Mutations in a minibinder against a Cellulomonas deaminase-reductase domain protein

The target was a bacterial bifunctional deaminase-reductase C-terminal domain-containing protein from Cellulomonas.

Target sequence: MRTTVATVYASLDGVVDHPEKWSLPYFNEQAAAYQTDLLSRSDVLLQGRRTYEGFAPYWSTPSDDAYNDRMYEIPKVLISRTLTEGTWHNTTTVTDDPVAAVEKLRVDGDGHVLTYGFGSIAYALAEAGLLDEVHVWVHPVLARTAGPEDLMFSPGDQLVRFAHAGATTLDTGVTILRLVAEPRA

Starting minibinder sequence: QEDEVIDEVLEIVDELLDKIETGEDVDAEDVFEKIKEILKRADVDGSDLFQKLKKFVDDKKDEDDLDDDDKELLKQLLRRLRFALLINLKQ

Predicted complex (target, then binder):
Amino acid sequence: MRTTVATVYASLDGVVDHPEKWSLPYFNEQAAAYQTDLLSRSDVLLQGRRTYEGFAPYWSTPSDDAYNDRMYEIPKVLISRTLTEGTWHNTTTVTDDPVAAVEKLRVDGDGHVLTYGFGSIAYALAEAGLLDEVHVWVHPVLARTAGPEDLMFSPGDQLVRFAHAGATTLDTGVTILRLVAEPRA
Amino acid sequence: QEDEVIDEVLEIVDELLDKIETGEDVDAEDVFEKIKEILKRADVDGSDLFQKLKKFVDDKKDEDDLDDDDKELLKQLLRRLRFALLINLKQ
Repeated sequence: MRTTVATVYASLDGVVDHPEKWSLPYFNEQAAAYQTDLLSRSDVLLQGRRTYEGFAPYWSTPSDDAYNDRMYEIPKVLISRTLTEGTWHNTTTVTDDPVAAVEKLRVDGDGHVLTYGFGSIAYALAEAGLLDEVHVWVHPVLARTAGPEDLMFSPGDQLVRFAHAGATTLDTGVTILRLVAEPRA
Repeated sequence: QEDEVIDEVLEIVDELLDKIETGEDVDAEDVFEKIKEILKRADVDGSDLFQKLKKFVDDKKDEDDLDDDDKELLKQLLRRLRFALLINLKQ
């Protein structure tokens, strides 16, 4: 069965949206290696519209680089009610039941179902018990300029608990926490 | 605003990568000026990747042509910068 993994950048004050405003100074060879390893272990990218549209132009053709070739070739599952046909190579679009789609994706293979960020898709998976791991990149920065909509916050009435499975410290001061979902009752 | 700046930097990076990968003659002065533009727009002087690009420029600025080892190093740095920009922007 596949493991569903979310990898997300966070500021110290919990900002997860628009990480380009504060994250670039902290991205080094260790960061690149970590992201590369995650991608290399992944069978499927699971993306919402924003990430899909941001990535698609930049990996629209194969390159003579094994890394960029993997991003081009990896199967993409686009979760969107508004973008109903994705044209990026190897895309399947899901417009209705993202939880059912992820349940099917998890049955096959041994690699990851990988999603970048922690927004509405990651919360929906966590609530359904379908988010197995979160890799949280804690950046030593107070972003402060973000509005409340940029926070890793979603209102709800149930806790979702994770166990600590390890931490990786980068020379830039980032700590990547590997968190594994606890079983639901 | 930041999205537009980073998209412009990605276009410069992709142009340089295309020249290197197609085997075109690469004008060292042109490469130097484009890398300086990348560094200025990104405003990330402390970053390991940008420091390596600055060092590449400083080491090569007086040379007429880039040799195959120089082109390979530059290609590796640009691919890593490209990945960094994309993964940091497009979450």

All structures and binding changes described here were predicted computationally, not measured in the laboratory.

1. The first variant carried E2G+L86D. In the starting binder, E2 in helix 1 touched target K21, and L86 in helix 4 lay against target Y58 and W59. The pair was expected to lower affinity and was dropped. No reliable pose was obtained. A charge beside two aromatic rings may have been costly, although the mutations were not separated.

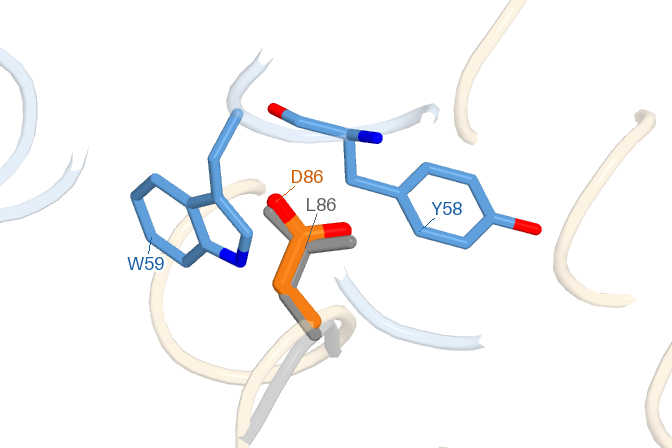
L86D near target Y58 and W59, with the old side chain in gray, the new one in orange and target residues in blue. Here and below, any dashes link polar atoms that lie close in one sampled model; some don't hold up in repeat predictions, and the text doesn't count them.

2. I6N+L10A replaced two helix 1 residues that rested on target E20 and Y58, respectively. All told, this variant was predicted to bind more weakly than the starting design. It could not be placed on the target with confidence. Removing hydrophobic bulk may have weakened either the interface or the binder's own helical packing.

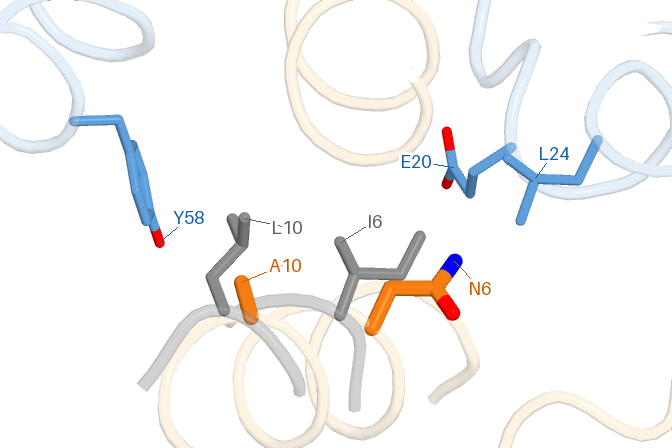
I6N+L10A with target E20, L24 and Y58.

3. E2D+K90N altered both ends of the binder. E2 touched target K21, while K90 in helix 4 lay against target G54 and F55 and hydrogen-bonded through its backbone to T51. This binder was computed to bind about as strongly as the starting design, which remained the running best. D2 only grazed target K21, whereas N90 kept the lysine's contacts and added a hydrogen bond to the G54 backbone. A positive charge at position 90 thus appeared dispensable.

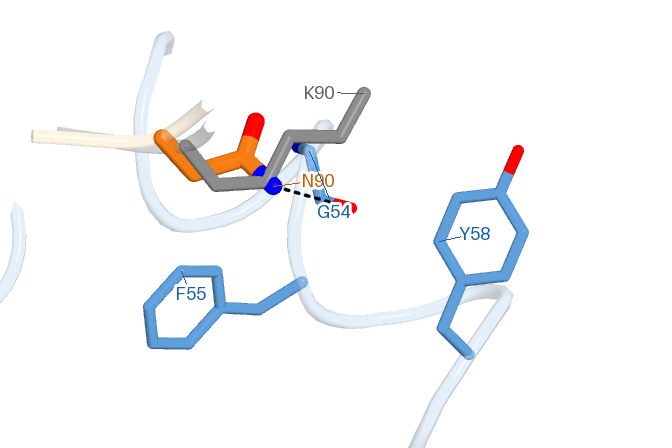
K90N with target G54, F55 and Y58.

4. R79H+L89Y changed helix 4, where R79 contacted target D65 and L89 contacted target E20. The pair was expected to raise affinity, and the variant became the running best. Both contacts persisted and H79 added a hydrogen bond to target N68, although binder K90 lost its bond to target T51. The compact histidine may have suited this polar patch, but the tyrosine could equally have contributed.

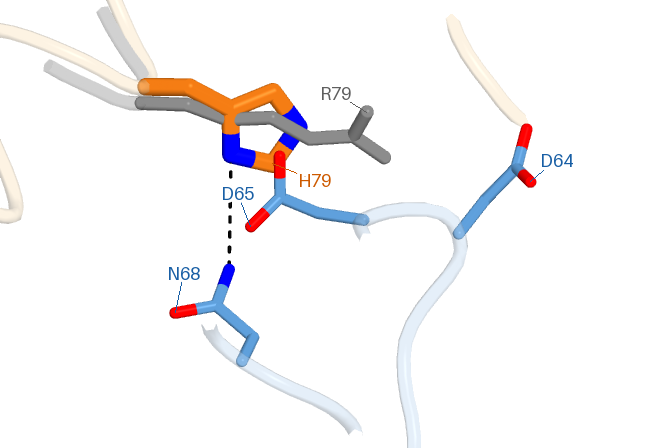
R79H with target D64, D65 and N68.

5. F83M replaced a helix 4 ring seated among target F27, A32, Q35 and Y67. The variant was predicted to bind far more strongly than the running best and was carried forward. M83 kept the same neighbors, suggesting that a flexible side chain fitted this pocket better than a rigid ring. Binder E21 and H79 gained hydrogen bonds to target S63, while H79 lost its bond to target N68 and binder R80 its salt bridge to target E29.

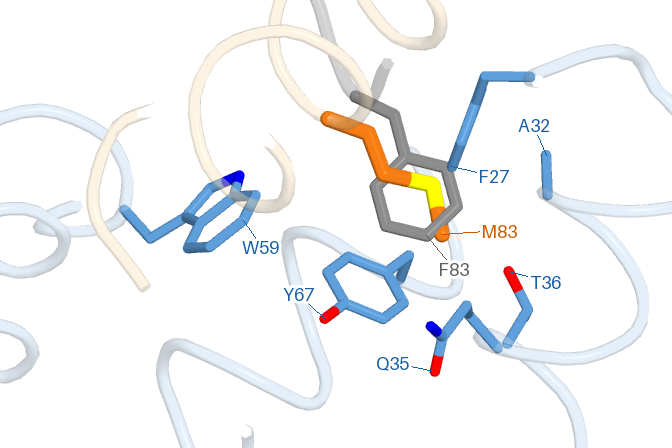
F83M with target F27, A32, Q35, T36, W59 and Y67.

6. F50H+R82Q altered helices 3 and 4. F50 touched target L24, and R82 lay along target Y58, hydrogen-bonding to its backbone and to N68. Modelled binding was much weaker than for the running best. H50 made no persistent target contact, Q82 retained only the N68 bond, and binder E21 and H79 each lost a hydrogen bond to target S63. Lost packing against either L24 or Y58 could have explained the decline.

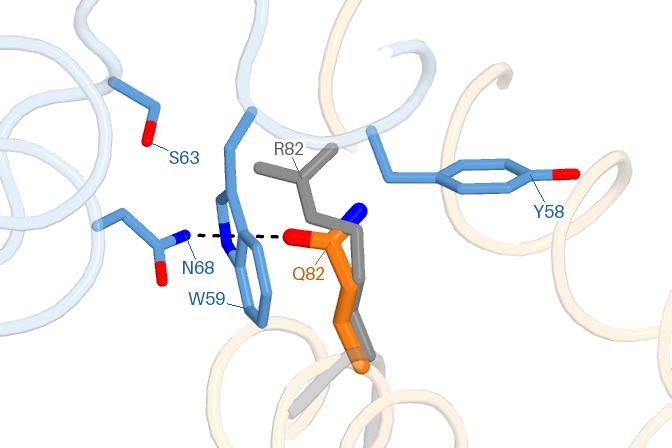
R82Q with target Y58, W59, S63 and N68.

7. N88W enlarged a helix 4 residue that contacted target Y9 and L24, hydrogen-bonded to S23 and shared a backbone hydrogen bond with E20. The mutation was expected to lower affinity and was not kept. W88 reached target V8, Y9, P19, Q35 and W137 and hydrogen-bonded to Y9. These contacts apparently did not make up for the asparagine's polar bonds, or for bonds lost at target S63.

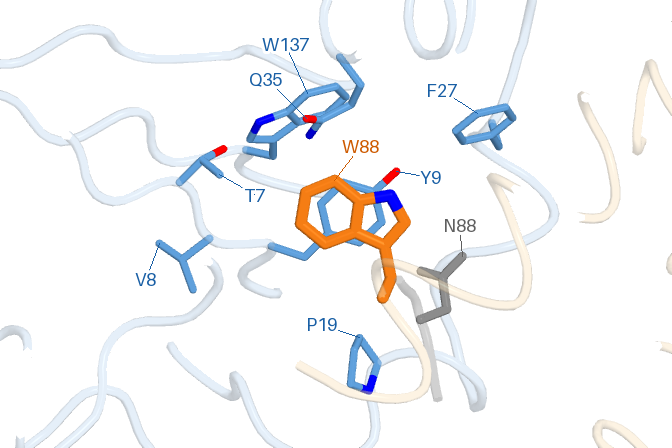
N88W with target T7, V8, Y9, P19, F27, Q35 and W137.

8. L86F+Y89Q changed two helix 4 residues: L86 sat against target F55, Y58 and W59, and Y89 against target E20. Overall, the variant was predicted to bind far more weakly than the running best. F86 kept the aromatic neighbors and added target G54, while Q89 merely brushed target D17, P19, R50 and T51. Binder K90 lost its hold on target T51 and G54. Crowding by the new ring and loss of the tyrosine's packing were both plausible causes.

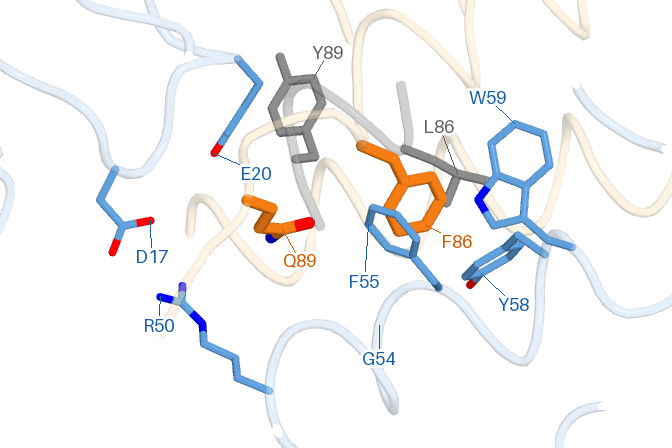
L86F+Y89Q with target D17, E20, R50, G54, F55, Y58 and W59.

9. L85E replaced the helix 4 leucine that rested on target L24. This binder was computed to bind much more weakly than the running best, and no dependable pose emerged. The position probably needed a nonpolar side chain, since a carboxylate pressed against leucine would shed water without gaining a polar partner.

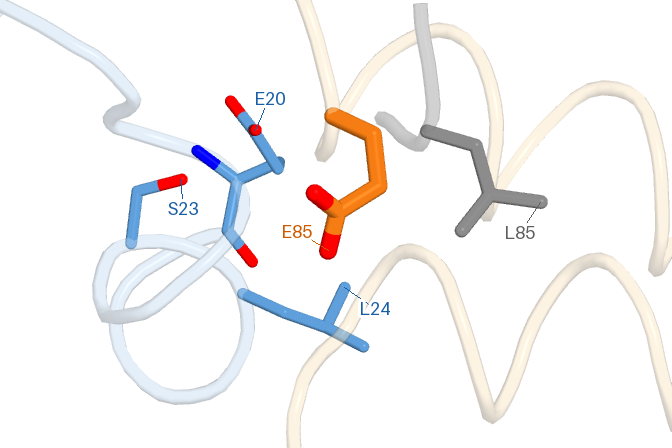
L85E with target E20, S23 and L24.

10. K75Q+L85F changed a helix 4 lysine that formed a salt bridge with target D64, together with the leucine beside target L24. The pair was expected to lower affinity sharply and was dropped. The binder adopted a different pose, with F85 touching target L24 and Y58 and Q75 making no lasting contact. The missing salt bridge, the bulkier ring or both may have disfavored the earlier arrangement.

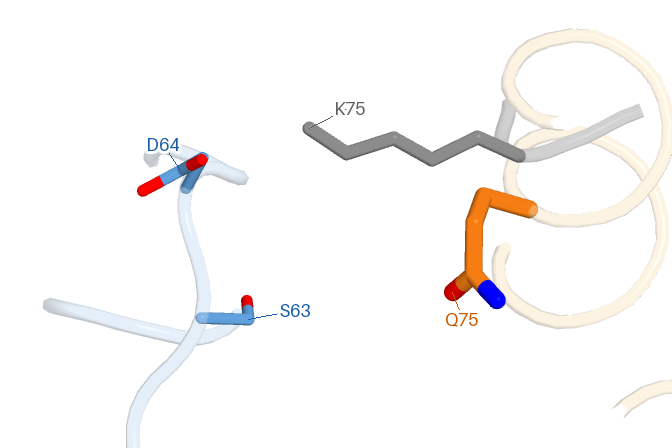
K75Q with target S63 and D64.

11. K75E+H79N reversed the charge facing target D64 and replaced the histidine that hydrogen-bonded to target S63 and touched D65 and N68. All told, predicted binding was far weaker than for the running best. The pose shifted, E75 had no stable partner, and N79 only skimmed D65 and N68. Binder E29 also came close to the like-charged target E29. Repulsion between E75 and the acidic target loop was a likely factor, though inseparable from loss of the histidine's bonds.

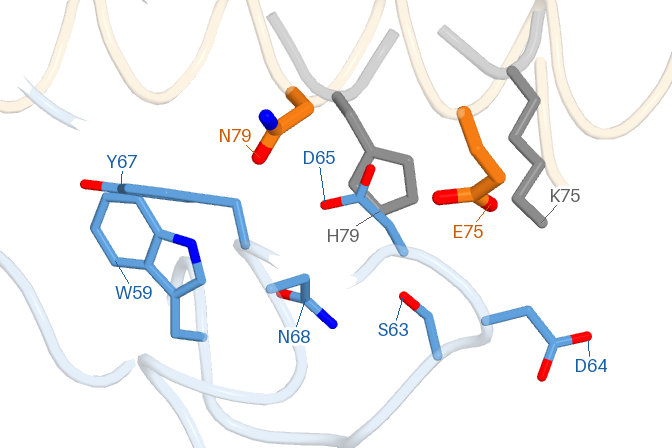
K75E+H79N with target W59, S63, D64, D65, Y67 and N68.

12. R82Y+K90N replaced the arginine bonded to target Y58 and N68 and the lysine contacting target T51, G54 and F55. This binder was modelled to bind much more weakly than the running best, and its placement was too uncertain to assign contacts. K90N had been tolerated in variant 3, so R82Y was the likelier cause, although the backgrounds differed.

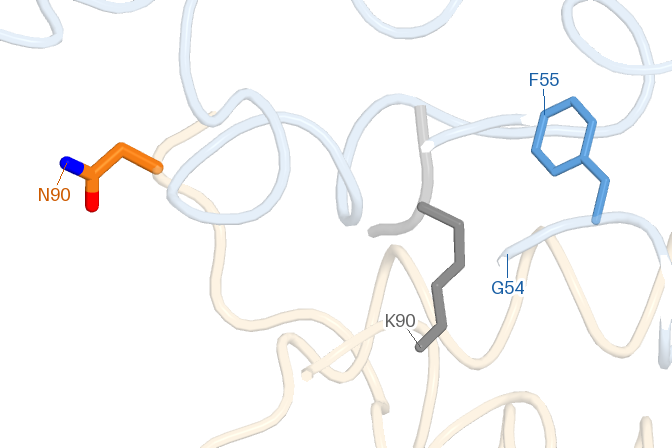
K90N with target G54 and F55, with the variant laid onto the earlier design's pose.

13. E21I changed a helix 1 glutamate that touched and hydrogen-bonded to target S63. The mutation was expected to lower affinity and was not retained. I21 still touched S63, but its side chain could not form the hydrogen bond, suggesting that this serine favored a polar partner. Binder H79, L86 and K90 also lost contacts, with target N68, F55 and T51, respectively.

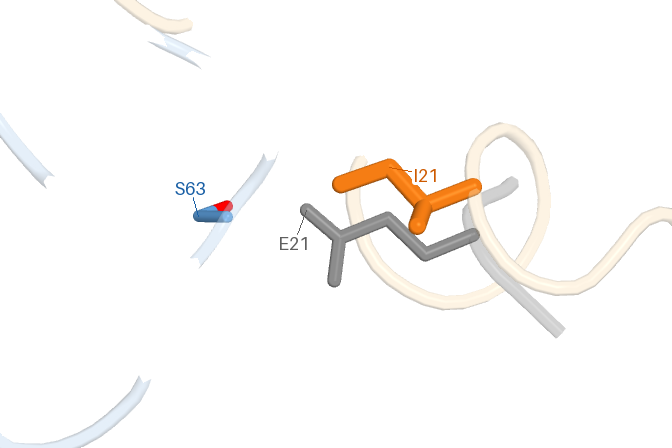
E21I with target S63.

14. K52R+L86Q altered a helix 3 lysine in marginal contact with target E29 and the leucine against target F55, Y58 and W59. On balance, the variant was predicted to bind more weakly than the running best. R52 nevertheless formed a salt bridge with target E29, and Q86 kept its neighbors while hydrogen-bonding to W59 and the G54 backbone. Burying an amide among aromatic rings may have cost more than the new bonds returned, though neither mutation was tested alone.

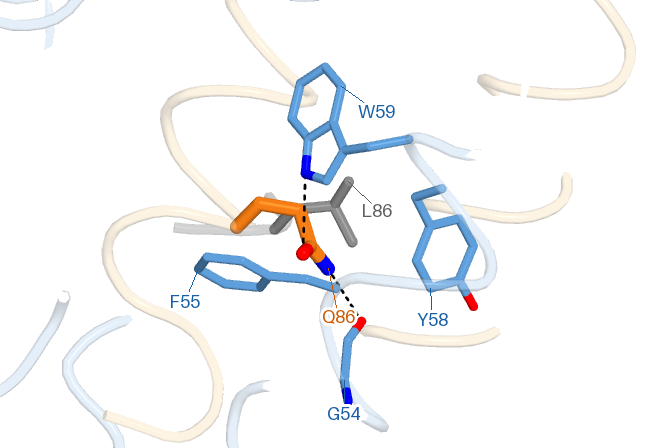
L86Q with target G54, F55, Y58 and W59.

15. R82K+K90Y replaced the arginine that engaged target Y58 and N68 and the lysine beside target T51, G54 and F55. This binder was computed to bind more strongly than the running best and replaced it. K82 kept the Y58 packing and backbone bond but not the N68 bond, and Y90 kept its predecessor's contacts. Binder D7 gained a hydrogen bond to target Y58, and binder R80 a salt bridge to target E29. The tyrosine may have covered G54 and F55 better, but the contacts did not reveal which mutation helped.

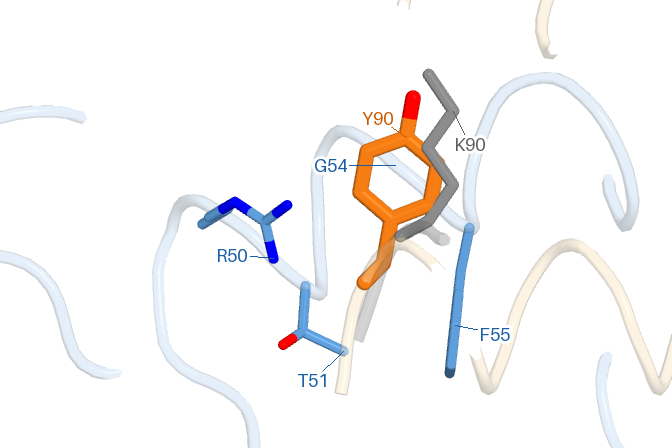
K90Y with target R50, T51, G54 and F55.

Variant 15 was the best design overall. It carried R79H+R82K+F83M+L89Y+K90Y and was predicted to bind far more strongly than the starting design, with a confidently modelled interface.

Final sequence: QEDEVIDEVLEIVDELLDKIETGEDVDAEDVFEKIKEILKRADVDGSDLFQKLKKFVDDKKDEDDLDDDDKELLKQLLHRLKMALLINYYQ

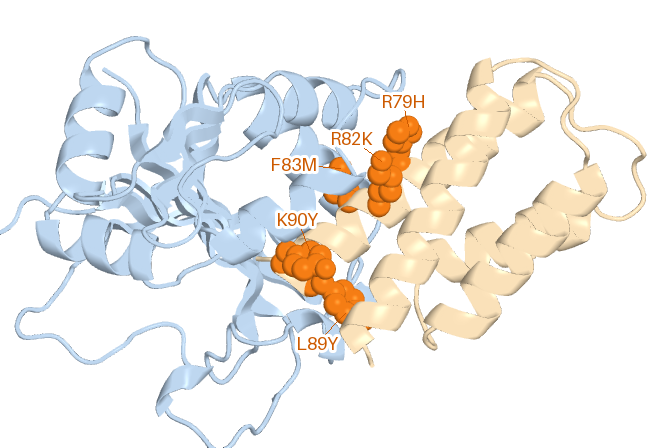
The final complex, with the target in pale blue, the binder in pale orange and side chains that differ from the start as orange spheres.

The predictions favored an interface carried by binder helix 4, with an aliphatic center. Single mutations supported methionine over phenylalanine at position 83, among target F27, A32, Q35 and Y67, and leucine over glutamate at 85, against target L24. They also supported two hydrogen-bonding residues: asparagine at 88 for target E20 and S23, and glutamate at 21 in helix 1 for target S63.

Less certain evidence from paired mutations favored leucine at binder position 86 against target F55, Y58 and W59, lysine at 75 and histidine at 79 along the acidic loop containing target D64 and D65, a long basic side chain at 82 beside target Y58, and tyrosines at 89 and 90. The predictions disfavored variants with charged or polar residues at 85 or 86, large rings at 85, 86 or 88, no positive charge at 75 or 82, or less hydrophobic bulk at 6, 10 and 50. Additional contacts alone did not ensure stronger predicted binding.